A tyrosine on one of the target's strands sat at the heart of this binding site, with acidic residues beside it and a helix rich in lysine and arginine nearby. The target was a HicA family toxin from a type II toxin-antitoxin system of Piscirickettsia salmonis, and the binder was a helical minibinder of 83 residues.

Target sequence: MNNKHKKTLREIYTDPIKVNIVWSDVEKMLIAAGATIEERSGSAIAIFLGDEYLGIHRPHPERTTQRYVVKKVRELLKRNGIHA

Starting binder: MSERRRLIESLIEAVRRIFYRAMDRFDSYIKRIMQRIEERADPAERERLEDILLNIEYRISQFFYRLYRRIIRALERELERLQ

Predicted structure:
């Protein structure tokens, strides 16, 4: 993980939940943390980390990550022992 | 040999497609419900409802993923046996 990935990781773990986290930065951070991402049709993606699956839709037309998606990513990271 | 291999490869792809279609539909329902929750005026109720829905989503999606993974692994073992 580089410094930008670590910054994104800290942002995911920040309370109250930040509304300005750019989704592409979250994707890059997840890949750096060992996740595999598969594209589906439209905006849907499948994220695999450890023995887990996470389904989300990329934000569109926005670039920033919805609050509930930040919660999902945070819980995924926690369950896989990845902390800020 | 080649016909059996192609059949198993076809089954793997079919199972993968079924899983992703099911998850896309499930994700769409969750997204719609989540959007309605995000529109609520009371922040505390919004937070609680979000947490409940996300827990339900997690439990259901992991159940389907584990079933999918089990089926795929069995088919992949059969494919390896034919090589």
């Amino acid at each position: 993980m580089n410094n930008k990935h670590k910054k994104t990781l800290r942002e995911i773990y920040t309370d109250p939940i930040k509304v300005n986290i750019v989704w592409s930065d979250v994707e890059k951070m997840l890949i750096a943390a060992g996740a595999t991402i598969e594209e589906r049709s439209g905006s849907a993606i499948a994220i695999f980390l450890g023995d887990e699956y996470l389904g989300i839709h990329r934000p569109h037309p926005e670039r920033t990550t919805q609050r509930y998606v930040v919660k999902k990513v945070r819980e995924l990271l926690k369950r896989n022992g990845i902390h800020a | 040999m080649s016909e059996r291999r192609r059949l198993i490869e076809s089954l793997i792809e079919a199972v993968r497609r079924i899983f992703y279609r099911a998850m896309d539909r499930f994700d769409s329902y969750i997204k719609r419900i989540m959007q309605r929750i995000e529109e609520r005026a009371d922040p505390a109720e919004r937070e609680r409802l979000e947490d409940i829905l996300l827990n339900i989503e997690y439990r259901i999606s992991q159940f389907f993923y584990r079933l999918y993974r089990r089926i795929i692994r069995a088919l992949e073992r059969e494919l390896e046996r034919l090589q």

Every structure and outcome here was computed, and none was confirmed by experiment. Each round mutated the incumbent, meaning the best binder so far.

## Round 1: R69W

On the binder's second helix, R69 made a salt bridge and a backbone hydrogen bond with the target's loop residue D51. R69W is worth a look, because it left predicted binding about level. Tryptophan found no lasting partner, which suggested that the D51 link contributed little.

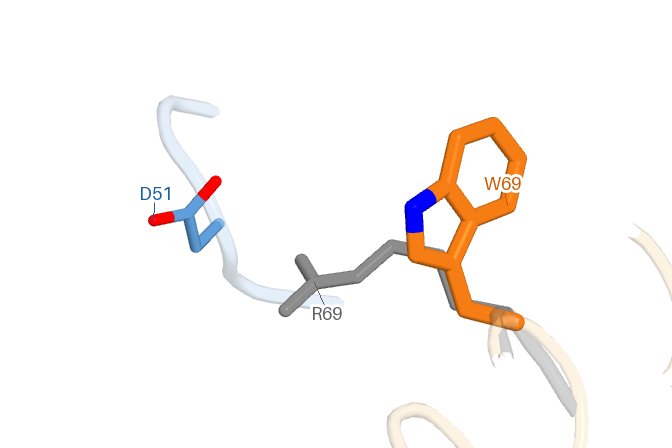
R69W beside target D51, with the old side chain in gray, the new one in orange and the target in blue. These views use one predicted model apiece and draw its polar contacts as dashes; a bond that most other predictions lack is treated as absent in the text.

## Round 2: M23F+L54Y

The binder's M23, on the first helix, rested against target Y53, while L54, on the second, met target Y68, K71 and K72. With M23F+L54Y, binding was expected to fall far below the incumbent's.

F23 kept its contact, but Y54 reached toward target K72, E75 and R79, and salt bridges to target R67 and K71 disappeared elsewhere. The larger ring may have shifted the helix, though neither mutation was tested alone.

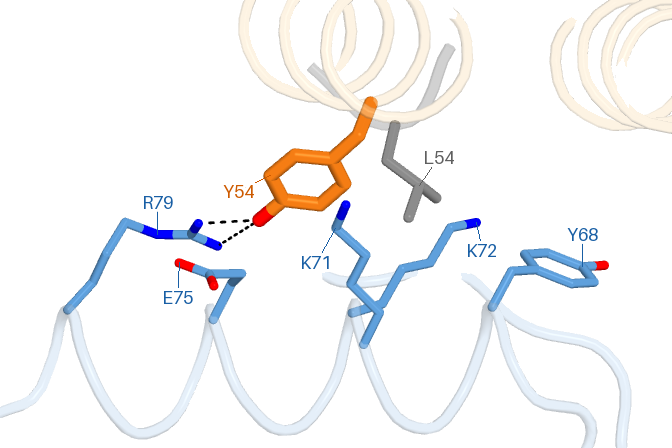
L54Y with target Y68, K71, K72, E75 and R79.

## Round 3: M23I+Q62L

This pair changed M23, the neighbor of target Y53, and second-helix Q62, which touched target E52 and hydrogen-bonded to the Y53 backbone. Set against the incumbent, the variant was predicted to bind far more weakly.

I23 still met Y53, whereas L62 only grazed target D51 and E52. Leucine's side chain cannot hydrogen-bond, a plausible cause, although replacing methionine may also have hurt.

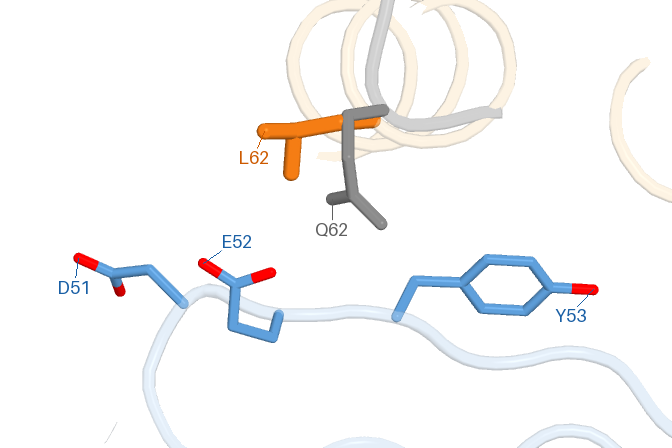
Q62L with target D51, E52 and Y53.

## Round 4: E38D

The binder's E38, on the first helix, formed a salt bridge with target R67. Modelled binding strength for E38D seemed level with the incumbent's. The shorter acid lost the bridge, so that pairing was probably dispensable.

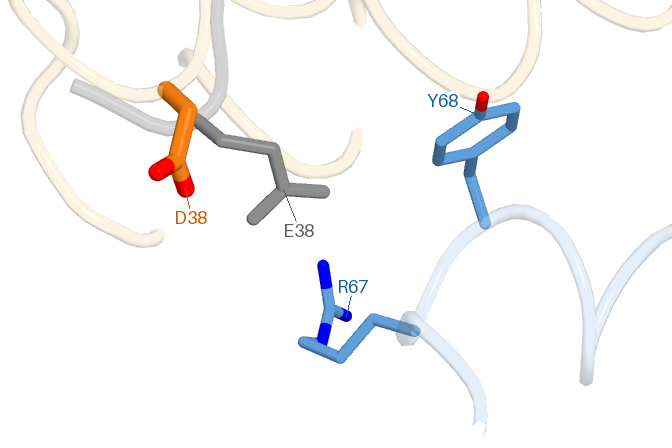
E38D with target R67 and Y68.

## Round 5: F19M+E50K

First-helix F19 leaned on target Y53, and second-helix E50 paired with target R67 and K71. F19M+E50K deserves attention because it sharply impaired predicted binding.

Neither new residue held a steady contact. Lysine facing two positive side chains probably brought repulsion, but its effect could not be separated from the loss of the phenylalanine ring.

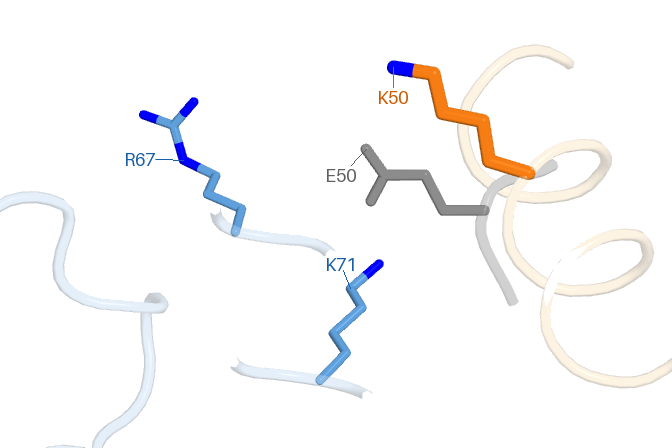
E50K with target R67 and K71.

## Round 6: Y65R

Y65, on the binder's second helix, lay against target F48, E52 and Y53. With Y65R in place, binding was expected to stay level. Arginine kept the Y53 contact and hydrogen-bonded to the backbone of target D51, perhaps offsetting the lost packing.

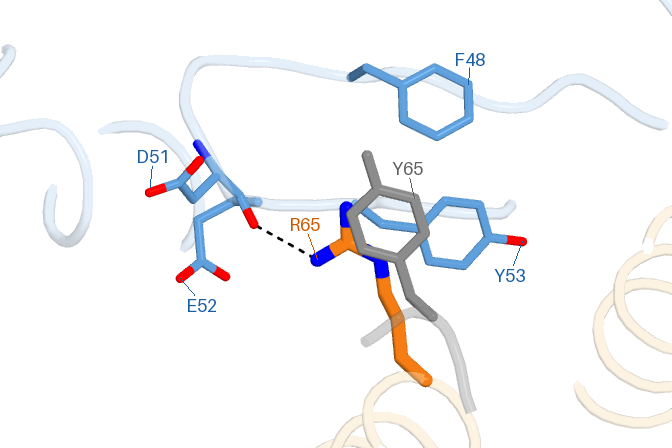
Y65R with target F48, D51, E52 and Y53.

## Round 7: R69M

R69M again replaced the arginine paired with target D51. Variant and incumbent were predicted to bind about equally. Methionine made no stable contact, another sign that this salt bridge was optional.

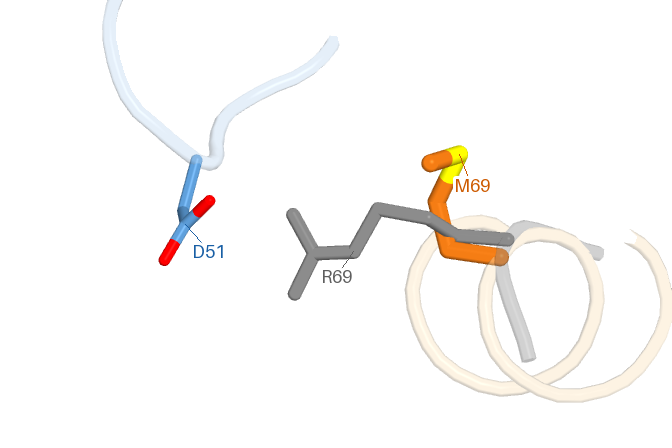
R69M beside target D51.

## Round 8: Y20L+E47N

First-helix Y20 hydrogen-bonded to the target's E38 and touched its R40, A46 and F48. Second-helix E47 formed salt bridges with target R67 and K71. Predicted binding strength for Y20L+E47N came out higher, and this variant became the incumbent.

L20 touched only R40, and N47 hydrogen-bonded to K71. Elsewhere, binder D24 gained contact with R40, while binder D27 and S28 gained hydrogen bonds to target Y53 and H57, respectively. A smaller residue at 20 may have let the first helix settle against the strands, but the gain belonged to the pair.

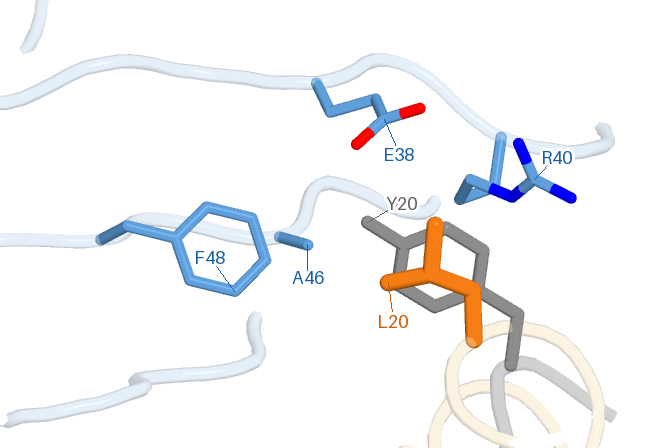
Y20L with target E38, R40, A46 and F48.

## Round 9: R21K

On the binder's first helix, R21 only brushed target R40. After R21K, binding was expected to match the new incumbent's. Lysine had no steady partner, consistent with a peripheral position.

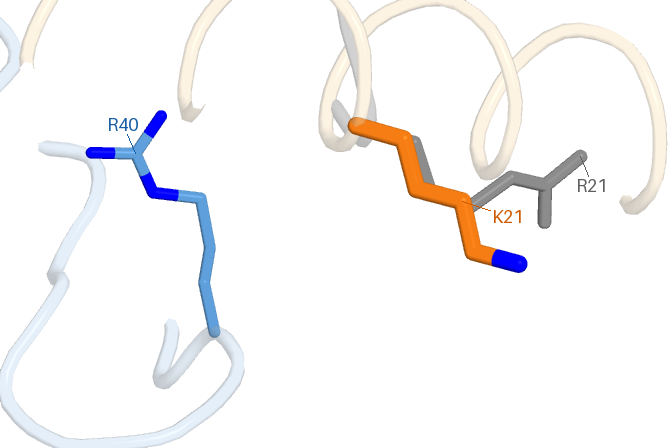
R21K near target R40.

## Round 10: D27E+R69K

Binder D27 hydrogen-bonded to target Y53 and lay over G55, while binder R69 paired with target D51. Compared with the incumbent, D27E+R69K was modelled to bind about the same.

E27 kept its partners and added a salt bridge to target R40, and K69 retained the bridge to D51. Contacts lost elsewhere, including that of binder D24 with R40, may have cancelled any benefit.

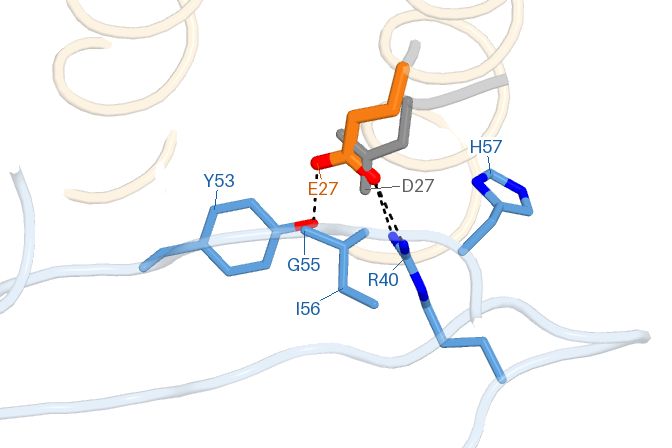
D27E with target R40, Y53, G55, I56 and H57.

## Round 11: R69Q

R69Q removed the positive charge facing target D51. Computed binding strength appeared unchanged. Glutamine offered D51 a hydrogen bond instead, and the position seemed largely indifferent to chemistry.

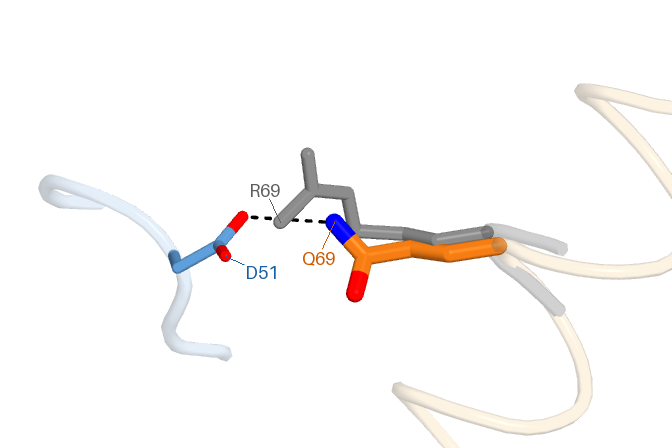
R69Q beside target D51.

## Round 12: D24E

First-helix D24 rested against target R40. D24E is instructive because it hardly moved predicted binding. The longer acid hydrogen-bonded to target S41 and touched A44, apparently an even trade.

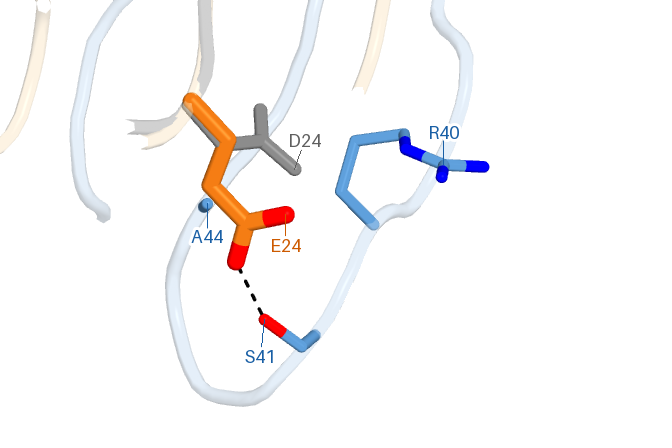
D24E with target R40, S41 and A44.

## Round 13: E50P+Y58W

On the binder's second helix, E50 bridged to target R67 and K71, and Y58 lay against target R79. With E50P+Y58W, binding was expected to remain level with the incumbent's.

P50 scarcely reached K71, while W58 spread across target E52, E75, L76 and R79. Broader packing may have compensated for the lost bridges and proline's tendency to strain helices, or both mutations may have mattered little.

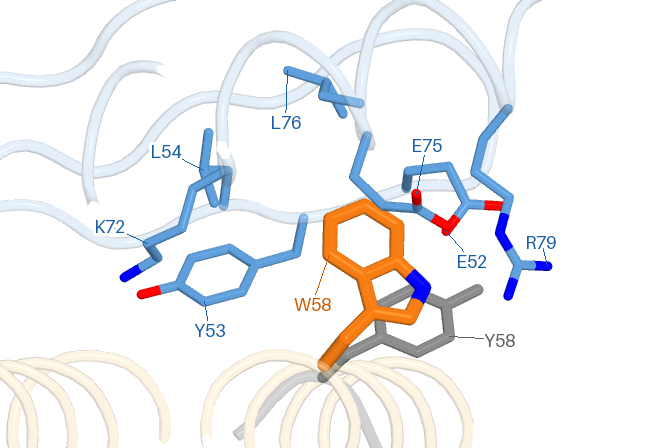
Y58W with target residues including E52, E75, L76 and R79.

## Round 14: L54V

In the incumbent, binder L54 sat against target K71 and K72. The L54V variant was predicted to bind more tightly, and it took over as incumbent.

Valine kept both partners, while binder D24 gained contact with target A44, and binder D27 reached target I56 and the H57 backbone. A smaller side chain may have let the whole binder seat better, which would also fit the poor result of the pair containing the bulkier L54Y.

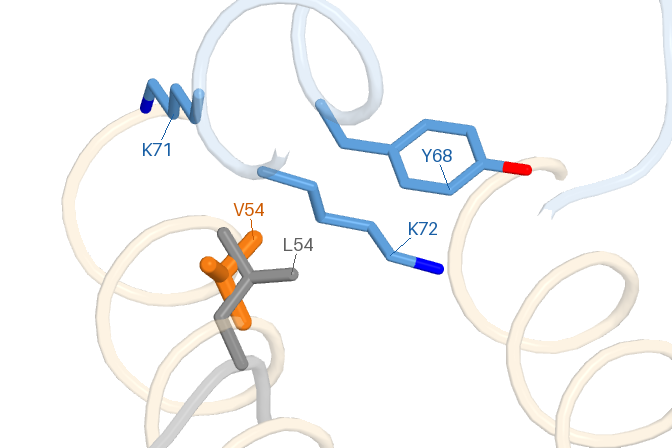
L54V with target Y68, K71 and K72.

## Round 15: Y58N+S61T

Binder Y58 now touched and hydrogen-bonded to target E52 and R79, and S61, a turn further along, met target Y53. Modelled affinity for Y58N+S61T seemed level with the incumbent's.

T61 kept its contact, but N58 only skimmed target K72, E75 and R79. The contacts did not explain why losing the tyrosine cost so little.

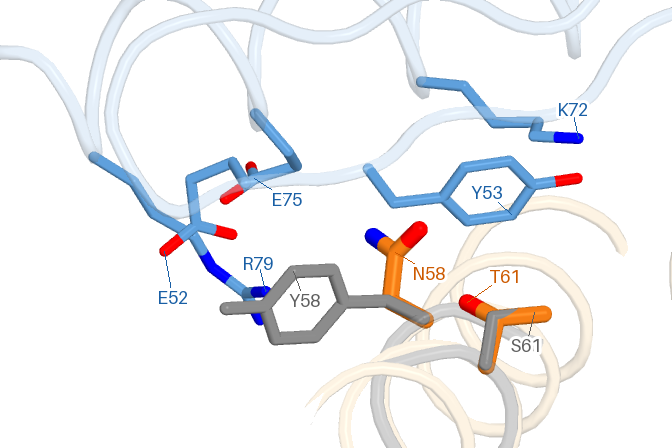
Y58N+S61T with target E52, Y53, K72, E75 and R79.

## Round 16: M34I+Q62R

First-helix M34 touched target Y68, while binder Q62 hydrogen-bonded to the backbones of target D51 and Y53. M34I+Q62R merits a look because it weakened predicted binding.

I34 still met Y68. R62 exchanged the backbone bonds for a salt bridge with target E52 and came close to the positively charged target R79. Lost bonds and repulsion were plausible causes, though M34I could have contributed.

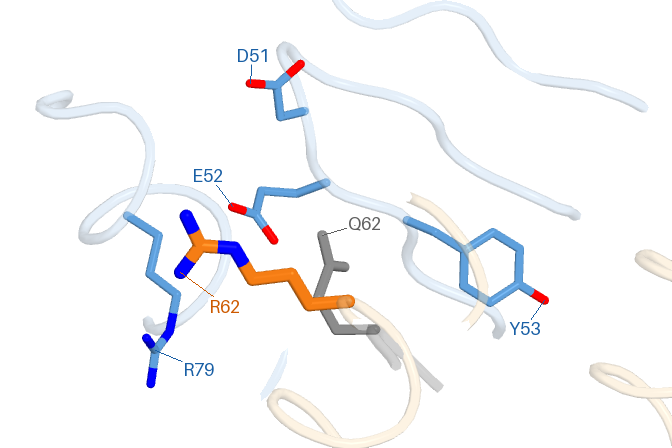
Q62R with target D51, E52, Y53 and R79.

## What the predictions favored

The best design carried Y20L+E47N+L54V and was predicted to bind far better than the start, with a confidently modelled interface.

Final binder: MSERRRLIESLIEAVRRIFLRAMDRFDSYIKRIMQRIEERADPAERNRLEDILVNIEYRISQFFYRLYRRIIRALERELERLQ

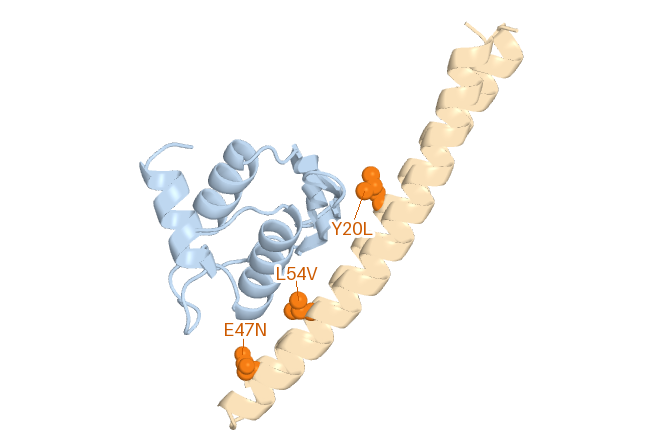
The final complex, with the target in pale blue, the binder in pale orange and the mutated side chains as orange spheres.

Along the target's strands, the favored design surrounded Y53 with binder F19, M23, S61 and Y65, while the polar D27 and S28 bonded to target H57. Glutamine at binder position 62 supplied hydrogen bonds to the target's backbone. Leucine was preferred to tyrosine at 20, at least alongside asparagine at 47.

Against the target's basic helix, the predictions favored a compact hydrophobic residue at binder position 54, the only gain traced to a single mutation. Around it, binder N47 and the acidic E50, D51 and E57 complemented target R67, K71 and K72. Binder position 69 tolerated varied chemistry, and 21, 24 and 38 accepted conservative swaps.

The predictions argued against a bulky ring at 54, a positive charge at 50, and replacing Q62 or M23, although each warning came from paired mutations. Overall, they favored side chains that fitted the available space and suited the local charge, and extra contacts alone did not ensure a gain.